Tuning a minibinder against a Fido domain

An arginine on a short stretch of the target's surface, flanked by charged neighbours and hydrophobic side chains, marks the binding site. The target is a Fido domain-containing protein from the DPANN group, and the binder is a helical protein of 85 residues. All structures and outcomes here come from computation and may not match real binding.

Target: MLEKNEVIKMKKNGIIILDKEEIIETNKIFNSGKLINESLDFLEAKIKAKKLRKDIKESIAAIACIYWNEIIINHPFIDGNKRTSVEVMLNFLHSNNFRIKCEMNSLIYMSLKIANKDIPQEKLIAWVLEKLEARK

Starting binder: MSALEQLLLRMAAEFLRRIKEEARRTGRSLVEVEEEHVAAFLERVARELPGATREDVVDEMNFNFSLSDTITPEEAAEAIRVVAR

This is the structural model for those sequences.
């Protein structure tokens, strides 16, 4: 959980969006938070421009997969990009009252598939959606 | 995730950072450095997070090692075996 003013209230049509600063703070768990490119700015723009799906769960799954895929693929940090992508994706789900029901090894396996470009985006979304649960 | 899992994730990430830096500094392999420090790490976890099981520790170490951008899959697999034994 990050800063009280900057990260908590950014929304896109009722969906809570994690900003660049929260992603940087998440990377500090694993490394330095030091950026080596501008990809997080493009990530924010991509999420803000994202056309939402009719079903809220599908929109949540799609956005979660943008965080997960883009951070791994675009490598904004010196180290910890895969770990950061997972934690950001999970934090995004949690902030929107969802969780993903799967084992740790499944998250590791899928992260490695993303890194190897072995999974199309729509299949990643379907995988997340199948395991997505509302939390209370 | 639980408060316990979050704290363990941070401790495991810190441990990985420390042994990576020592391995780089000394020219030794990651696993050689890990072997020297793992007992002290596990004792610290038991002291600070008494609710954490060995399985919890192995899971968080697996996450941190397997998904590191700067160690090889072979190094990660070997290092996880050290913790899991």
């Amino acid at each position: 959980m990050l800063e009280k003013n900057e990260v908590i209230k950014m929304k896109k049509n009722g969906i809570i969006i994690l900003d660049k600063e929260e992603i940087i703070e998440t990377n500090k768990i694993f490394n330095s938070g030091k950026l080596i490119n501008e990809s997080l700015d493009f990530l924010e723009a991509k999420i803000k421009a994202k056309k939402l799906r009719k079903d809220i769960k599908e929109s949540i799954a799609a956005i979660a997969c943008i965080y997960w895929n883009e951070i791994i693929i675009n490598h904004p940090f010196i180290d910890g990009n895969k770990r950061t992508s997972v934690e950001v994706m999970l934090n995004f789900l949690h902030s929107n009252n969802f969780r993903i029901k799967c084992e740790m090894n499944s998250l590791i396996y899928m992260s490695l598939k993303i890194a190897n470009k072995d999974i199309p985006q729509e299949k990643l979304i379907a995988w997340v959606l199948e395991k997505l649960e509302a939390r209370k | 995730m639980s408060a316990l899992e979050q704290l363990l994730l941070r401790m495991a990430a810190e441990f990985l950072r420390r042994i990576k830096e020592e391995a780089r500094r000394t020219g030794r392999s990651l696993v050689e450095v890990e072997e020297e420090h793992v007992a002290a790490f596990l004792e610290r976890v038991a002291r600070e997070l008494p609710g954490a099981t060995r399985e919890d520790v192995v899971d968080e170490m697996n996450f941190n090692f397997s998904l590191s951008d700067t160690i090889t899959p072979e190094e990660a697999a070997e290092a996880i075996r050290v913790v899991a034994r």

Each mutant is compared with the parent, the best design so far. Mutations are always in the binder, and the contact partners named belong to the target.

How does F63Q+L67K+T70D affect the predicted favourability of binding? On binder helix 3, Phe63 rests against Arg83, Val86, Met104 and Ile108, and Leu67 against Lys82, Arg83, Ile108, Ser111 and Leu112. Thr70, in the following loop, hydrogen-bonds to Asp79.

Prediction: It drops sharply, and no reliable binding mode emerges. Polar groups on a greasy patch and an acid beside the target's Asp79 could each be responsible.

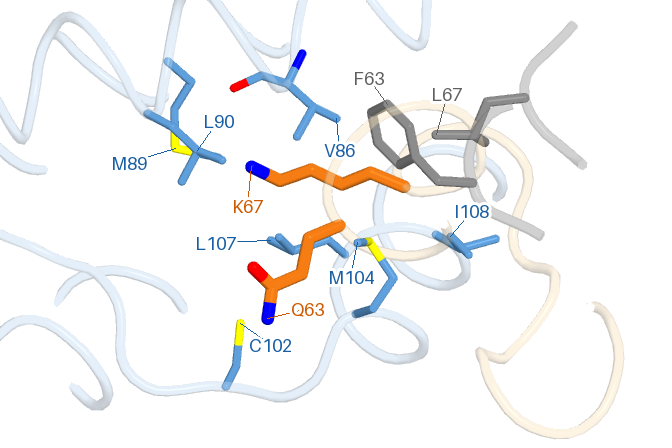
L67K and F63Q, overlaid on the parent's pose near the target's Val86, Met104 and Ile108, with old side chains gray, new ones orange and target residues blue. Dashes in these pictures mark polar contacts in a single prediction; a bond that most other predictions lack is treated as absent in the text.

True or false: D69N would boost predicted affinity. The binder's loop residue Asp69 forms a salt bridge with Lys82 and hydrogen-bonds to Asn81 and the backbone of Gly80 and Asn81, though it lies near the like-charged Asp79.

Prediction: False; affinity falls steeply, leaving the placement uncertain. Asparagine is almost the same shape, so the negative charge probably matters, both for the salt bridge and for accepting backbone hydrogen bonds.

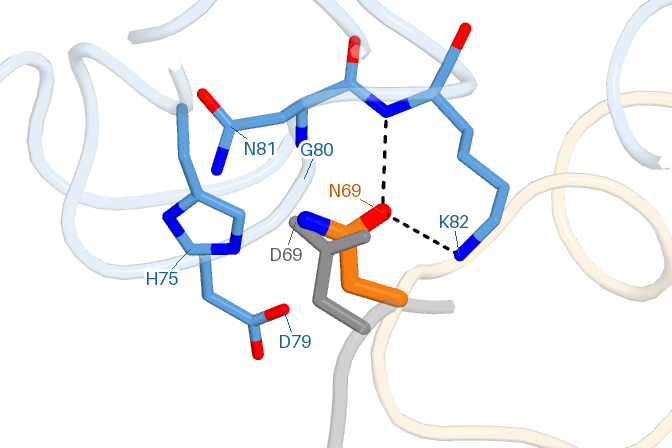
D69N beside the target's Asp79, Gly80, Asn81 and Lys82.

Does N62G+S66E+D69K strengthen the binder's modelled hold? On helix 3, Asn62 hydrogen-bonds to Asn105 and Ser66 touches Ile108, while Asp69 pairs with Lys82.

Prediction: No, binding gets much weaker, with no dependable pose. Reversing the charge facing the target's Lys82 is a likely cause, though glycine may also loosen the helix.

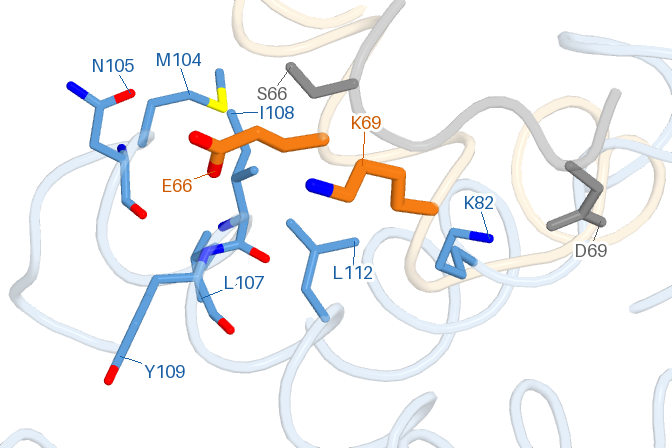
D69K and S66E, overlaid on the parent's pose near the target's Lys82, Ile108 and Leu112.

What does A13S do to the expected favourability of binding? Ala13, on binder helix 1, nestles against Ile29 and Phe30.

Prediction: It goes down. Ser13 keeps Phe30 but loses Ile29, and its hydroxyl probably suits this nonpolar spot poorly.

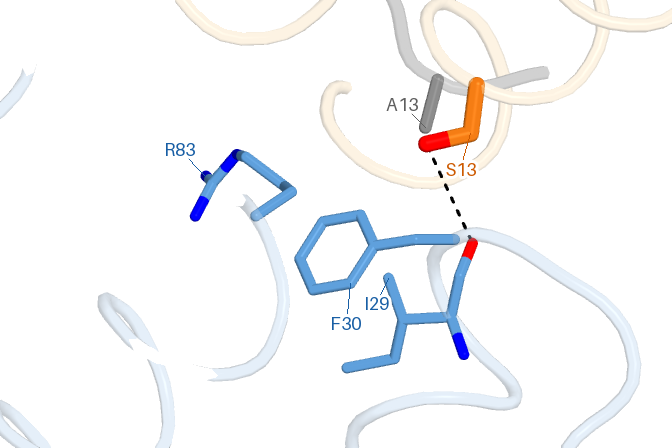
A13S near the target's Ile29 and Phe30.

True or false: L9V would raise computed affinity. Leu9, a turn earlier on that helix, also leans on Ile29 and Phe30.

Prediction: False; affinity stays about level. Val9 reaches only Phe30, which suggests that a smaller hydrophobic side chain suffices here.

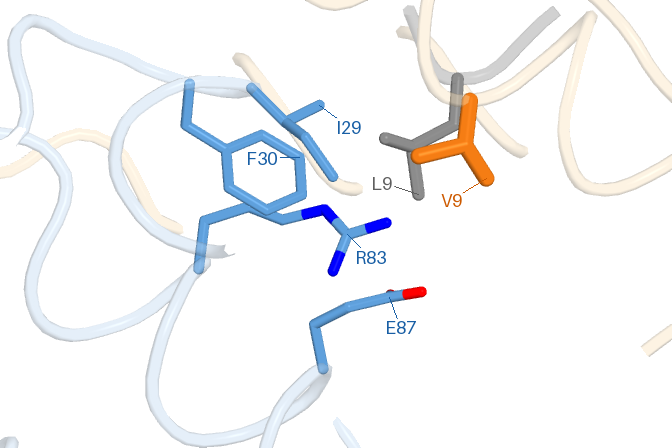
L9V near the target's Ile29 and Phe30.

Does N64Q tighten predicted binding? Asn64, on binder helix 3, hydrogen-bonds to Arg83.

Prediction: Yes, it strengthens binding, and this mutant becomes the parent. Gln64 keeps the hydrogen bond and also touches Phe30. Its extra methylene may supply useful reach, even though the binder's Lys20 now lies near the like-charged Arg83.

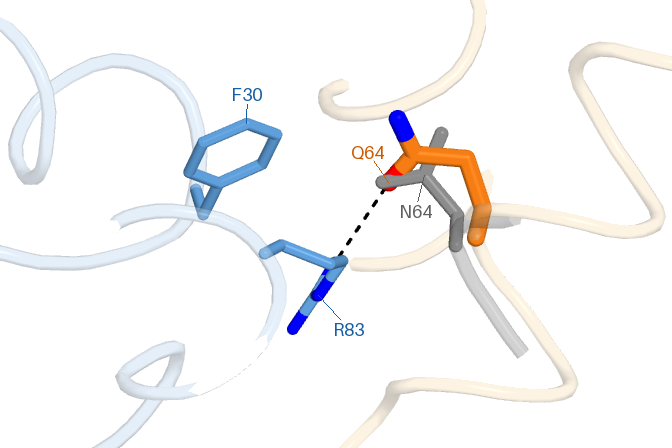
N64Q with the target's Phe30 and Arg83.

How does modelled binding respond to R10E+D69S+T70S? Arg10, on helix 1, lies against Ile29. Asp69 bonds to the Gly80 to Lys82 stretch, and Thr70 now only grazes Asp79.

Prediction: It becomes far less favourable, and the complex is poorly defined. Losing the binder's carboxylate at position 69 fits the earlier results, but the other mutations may contribute.

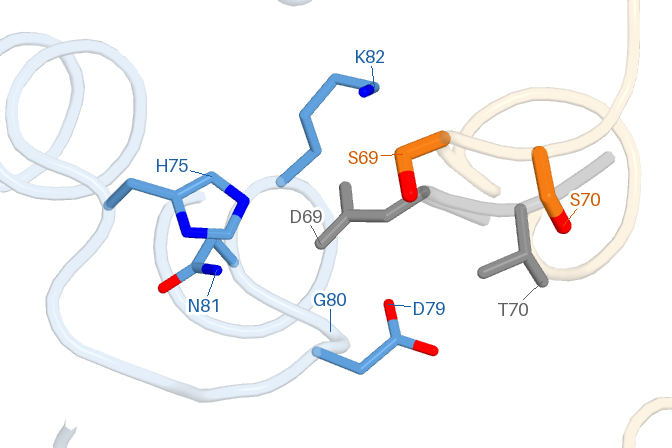
D69S and T70S near the target's Asp79, Asn81 and Lys82.

True or false: R10V+N62Y+L67D would improve expected affinity. Arg10 contacts Ile29, Asn62 bonds to Asn105 and touches Ile108, and Leu67 fills the space by Ile108 and Leu112.

Prediction: False; affinity plunges, with no trustworthy arrangement. Burying an acid in leucine's place is plausibly costly, although its effect is not isolated.

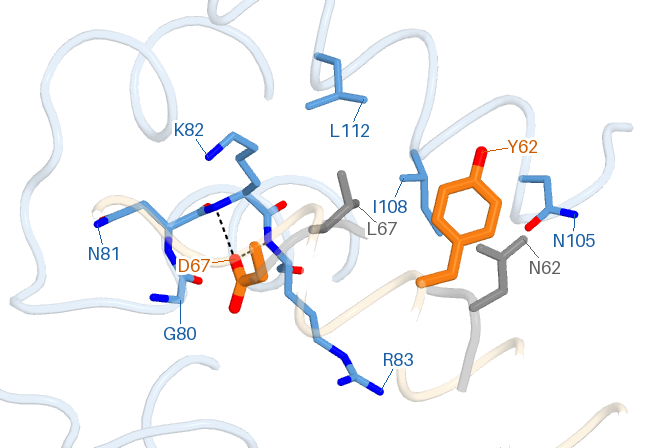
L67D and N62Y near the target's Lys82, Asn105, Ile108 and Leu112.

Does N62T give a firmer predicted grip? The binder's Asn62 hydrogen-bonds to Asn105 and rests on Ile108.

Prediction: No, binding weakens greatly. Thr62 touches Met104 instead. The interface shifts, with the binder's Glu60 pairing with Arg83 while Gln64 loses its bond there. Short, branched threonine seems unable to replace the amide's link to Asn105.

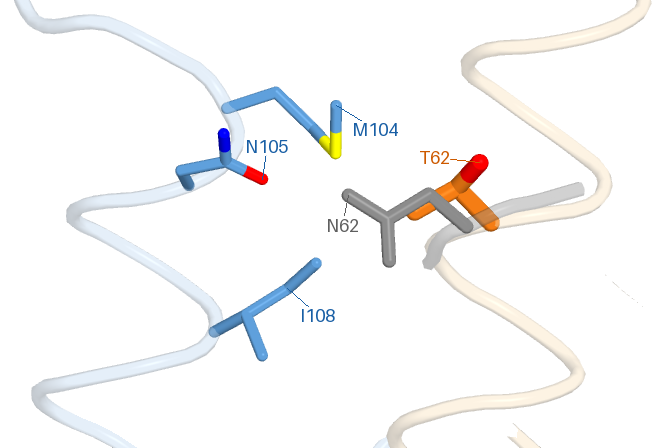
N62T near the target's Met104, Asn105 and Ile108.

How is the computed favourability of binding affected by L67W? The binder's Leu67 sits among Lys82, Arg83, Ile108, Ser111 and Leu112.

Prediction: It goes far down, and the binder finds no convincing position. Tryptophan is hydrophobic but probably too bulky, so fit appears to matter as well as chemistry.

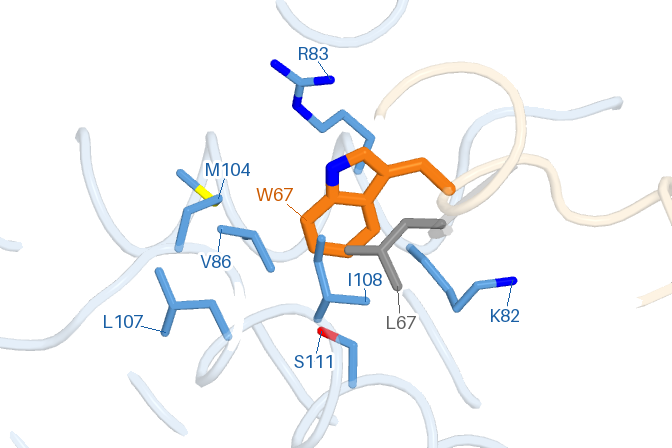
L67W among the target's Lys82, Arg83, Ile108 and Ser111.

True or false: A84S would increase modelled affinity. Ala84, on binder helix 4, makes no lasting contact with the target.

Prediction: False; affinity drops a long way. Ser84 also stays clear of the target, yet the binder's Ala13 loses Ile29, Arg17 loses Phe30, and Glu60 pairs with Arg83. Direct contacts do not explain this, and an effect on the binder's fold is only a guess.

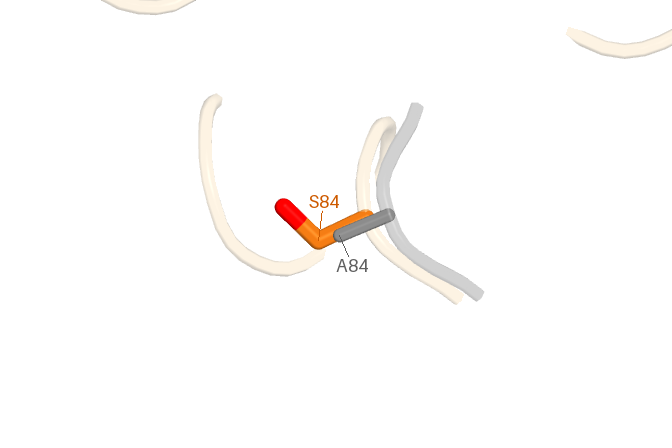
A84S, with no target residue close enough to show.

Does M1R+L7R+I80L strengthen the expected hold? Met1, at the binder's tip, brushes Glu87, Leu90 and His94. Its Leu7 (helix 1) and Ile80 (helix 4) have no regular target partners.

Prediction: Yes, binding strengthens, and all three mutations pass into the new parent. Arg1 lies against Glu87 and forms a salt bridge with it, while Arg7 and Leu80 stay off the interface. The charge pair is a plausible reason, but it is not tested alone.

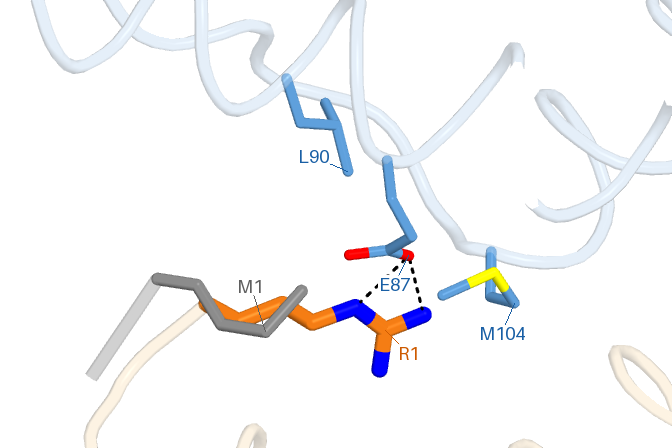
M1R near the target's Glu87, Leu90 and Met104.

How does L16N+D56E+S66V change the predicted favourability of binding? Leu16, on helix 1, skims Arg83. On helix 3, Asp56 has no persistent partner, and Ser66 lightly touches Lys82, Ile108 and Leu112.

Prediction: It goes down. Val66 settles against Ile108 and Leu112, while the other two contact patterns are unchanged. Asparagine and valine are both modest helix formers, which might outweigh the added packing.

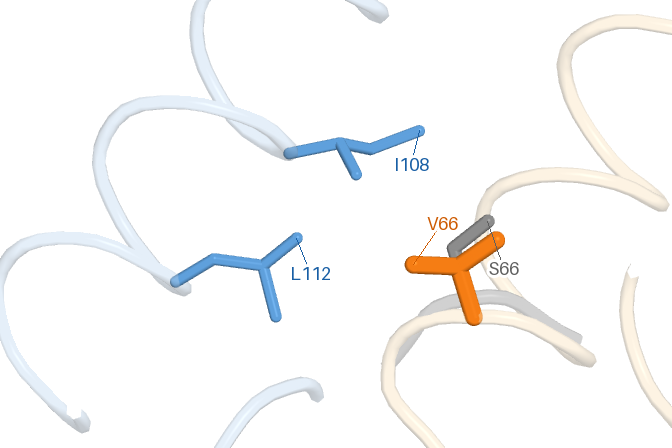
S66V beside the target's Ile108 and Leu112.

True or false: V58I+N62T+I71A would boost computed affinity. Asn62 engages Asn105 and Ile108, whereas Val58 (helix 3) and Ile71 (loop) make no consistent target contact.

Prediction: False; affinity is much lower. Thr62 only brushes Asn105 and Ile108, and the other two remain uninvolved. The missing hydrogen bond echoes N62T alone and may account for the loss.

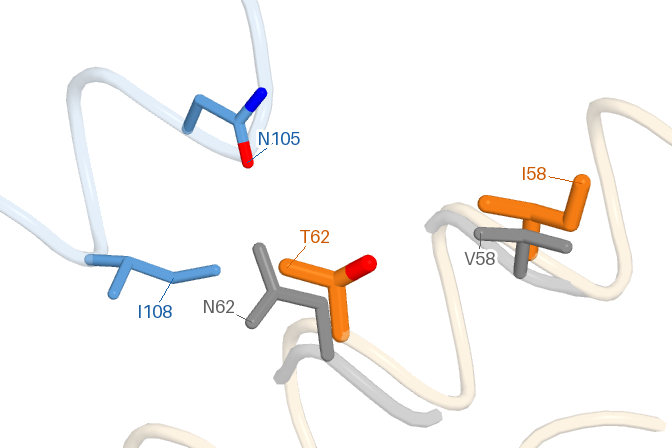
N62T and V58I, shown with the target's Asn105 and Ile108.

Does Q6L make modelled binding stronger? Gln6, on binder helix 1, makes glancing contact with Asn91.

Prediction: No, binding stays roughly where it was, and the parent is kept. Leu6 has no stable partner, so this edge position apparently contributes little.

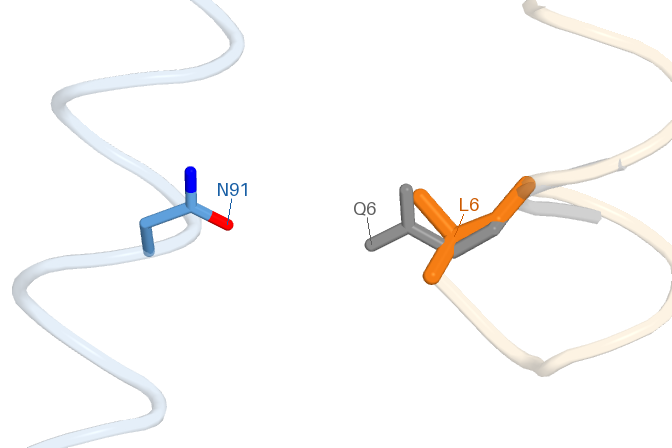
Q6L near the target's Asn91.

How does R1Y+F63W+S68H affect the expected favourability of binding? Arg1 pairs with Glu87, and Phe63 contacts Phe30, Arg83, Val86, Glu87, Met104 and Ile108. Ser68, in the loop, skirts Asp79, Lys82 and Arg83.

Prediction: It falls sharply. Tyr1 trades the salt bridge for a hydrogen bond, Trp63 gains Leu107 but loses Phe30 and Glu87, and His68 remains marginal. Binder helix 1 also loses contacts with Ile29. The larger ring may displace the binder, though the causes cannot be separated.

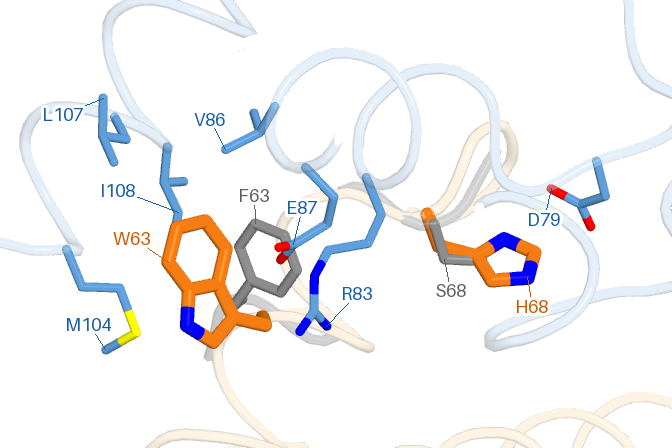
F63W and S68H near the target's Asp79, Arg83, Val86 and Leu107.

The best design overall carries M1R+L7R+N64Q+I80L. It is predicted to bind better than the starting binder, with a confidently modelled interface.

Final binder: RSALEQRLLRMAAEFLRRIKEEARRTGRSLVEVEEEHVAAFLERVARELPGATREDVVDEMNFQFSLSDTITPEEAAEALRVVAR

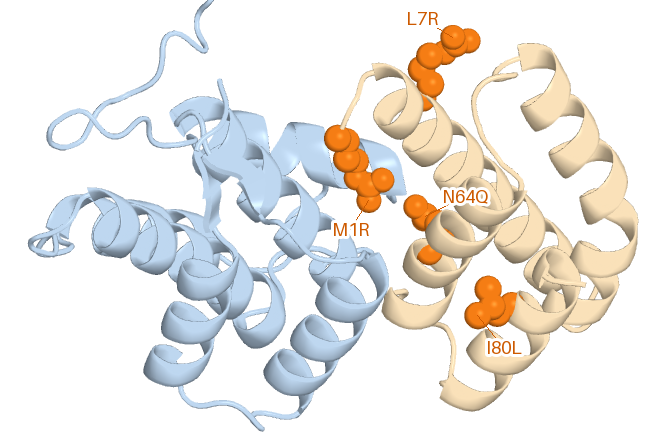
The final complex, with the target pale blue, the binder pale orange and side chains that differ from the start as orange spheres.

The predictions favour a binder with aspartate at position 69, facing the target's Gly80, Asn81 and Lys82, and with Leu67 and Phe63 covering the surface around Arg83 and Ile108. Phe63 is never changed alone, so its case rests partly on its contacts. Amides suit the neighbouring positions, with Asn62 bonding to the target's Asn105 and Gln64 to its Arg83.

On helix 1, the models favour nonpolar side chains against the target's Ile29 and Phe30: alanine at 13, and leucine or valine at 9. The binder's Arg17 bonds to the backbone of Ile29, its Lys20 pairs with Asp79, and its Arg1 may help by pairing with Glu87. The predictions argue against removing the charge at 69, placing threonine at 62 or tryptophan at 67, introducing serine at 13 or 84, and, less certainly, putting charged residues at 67.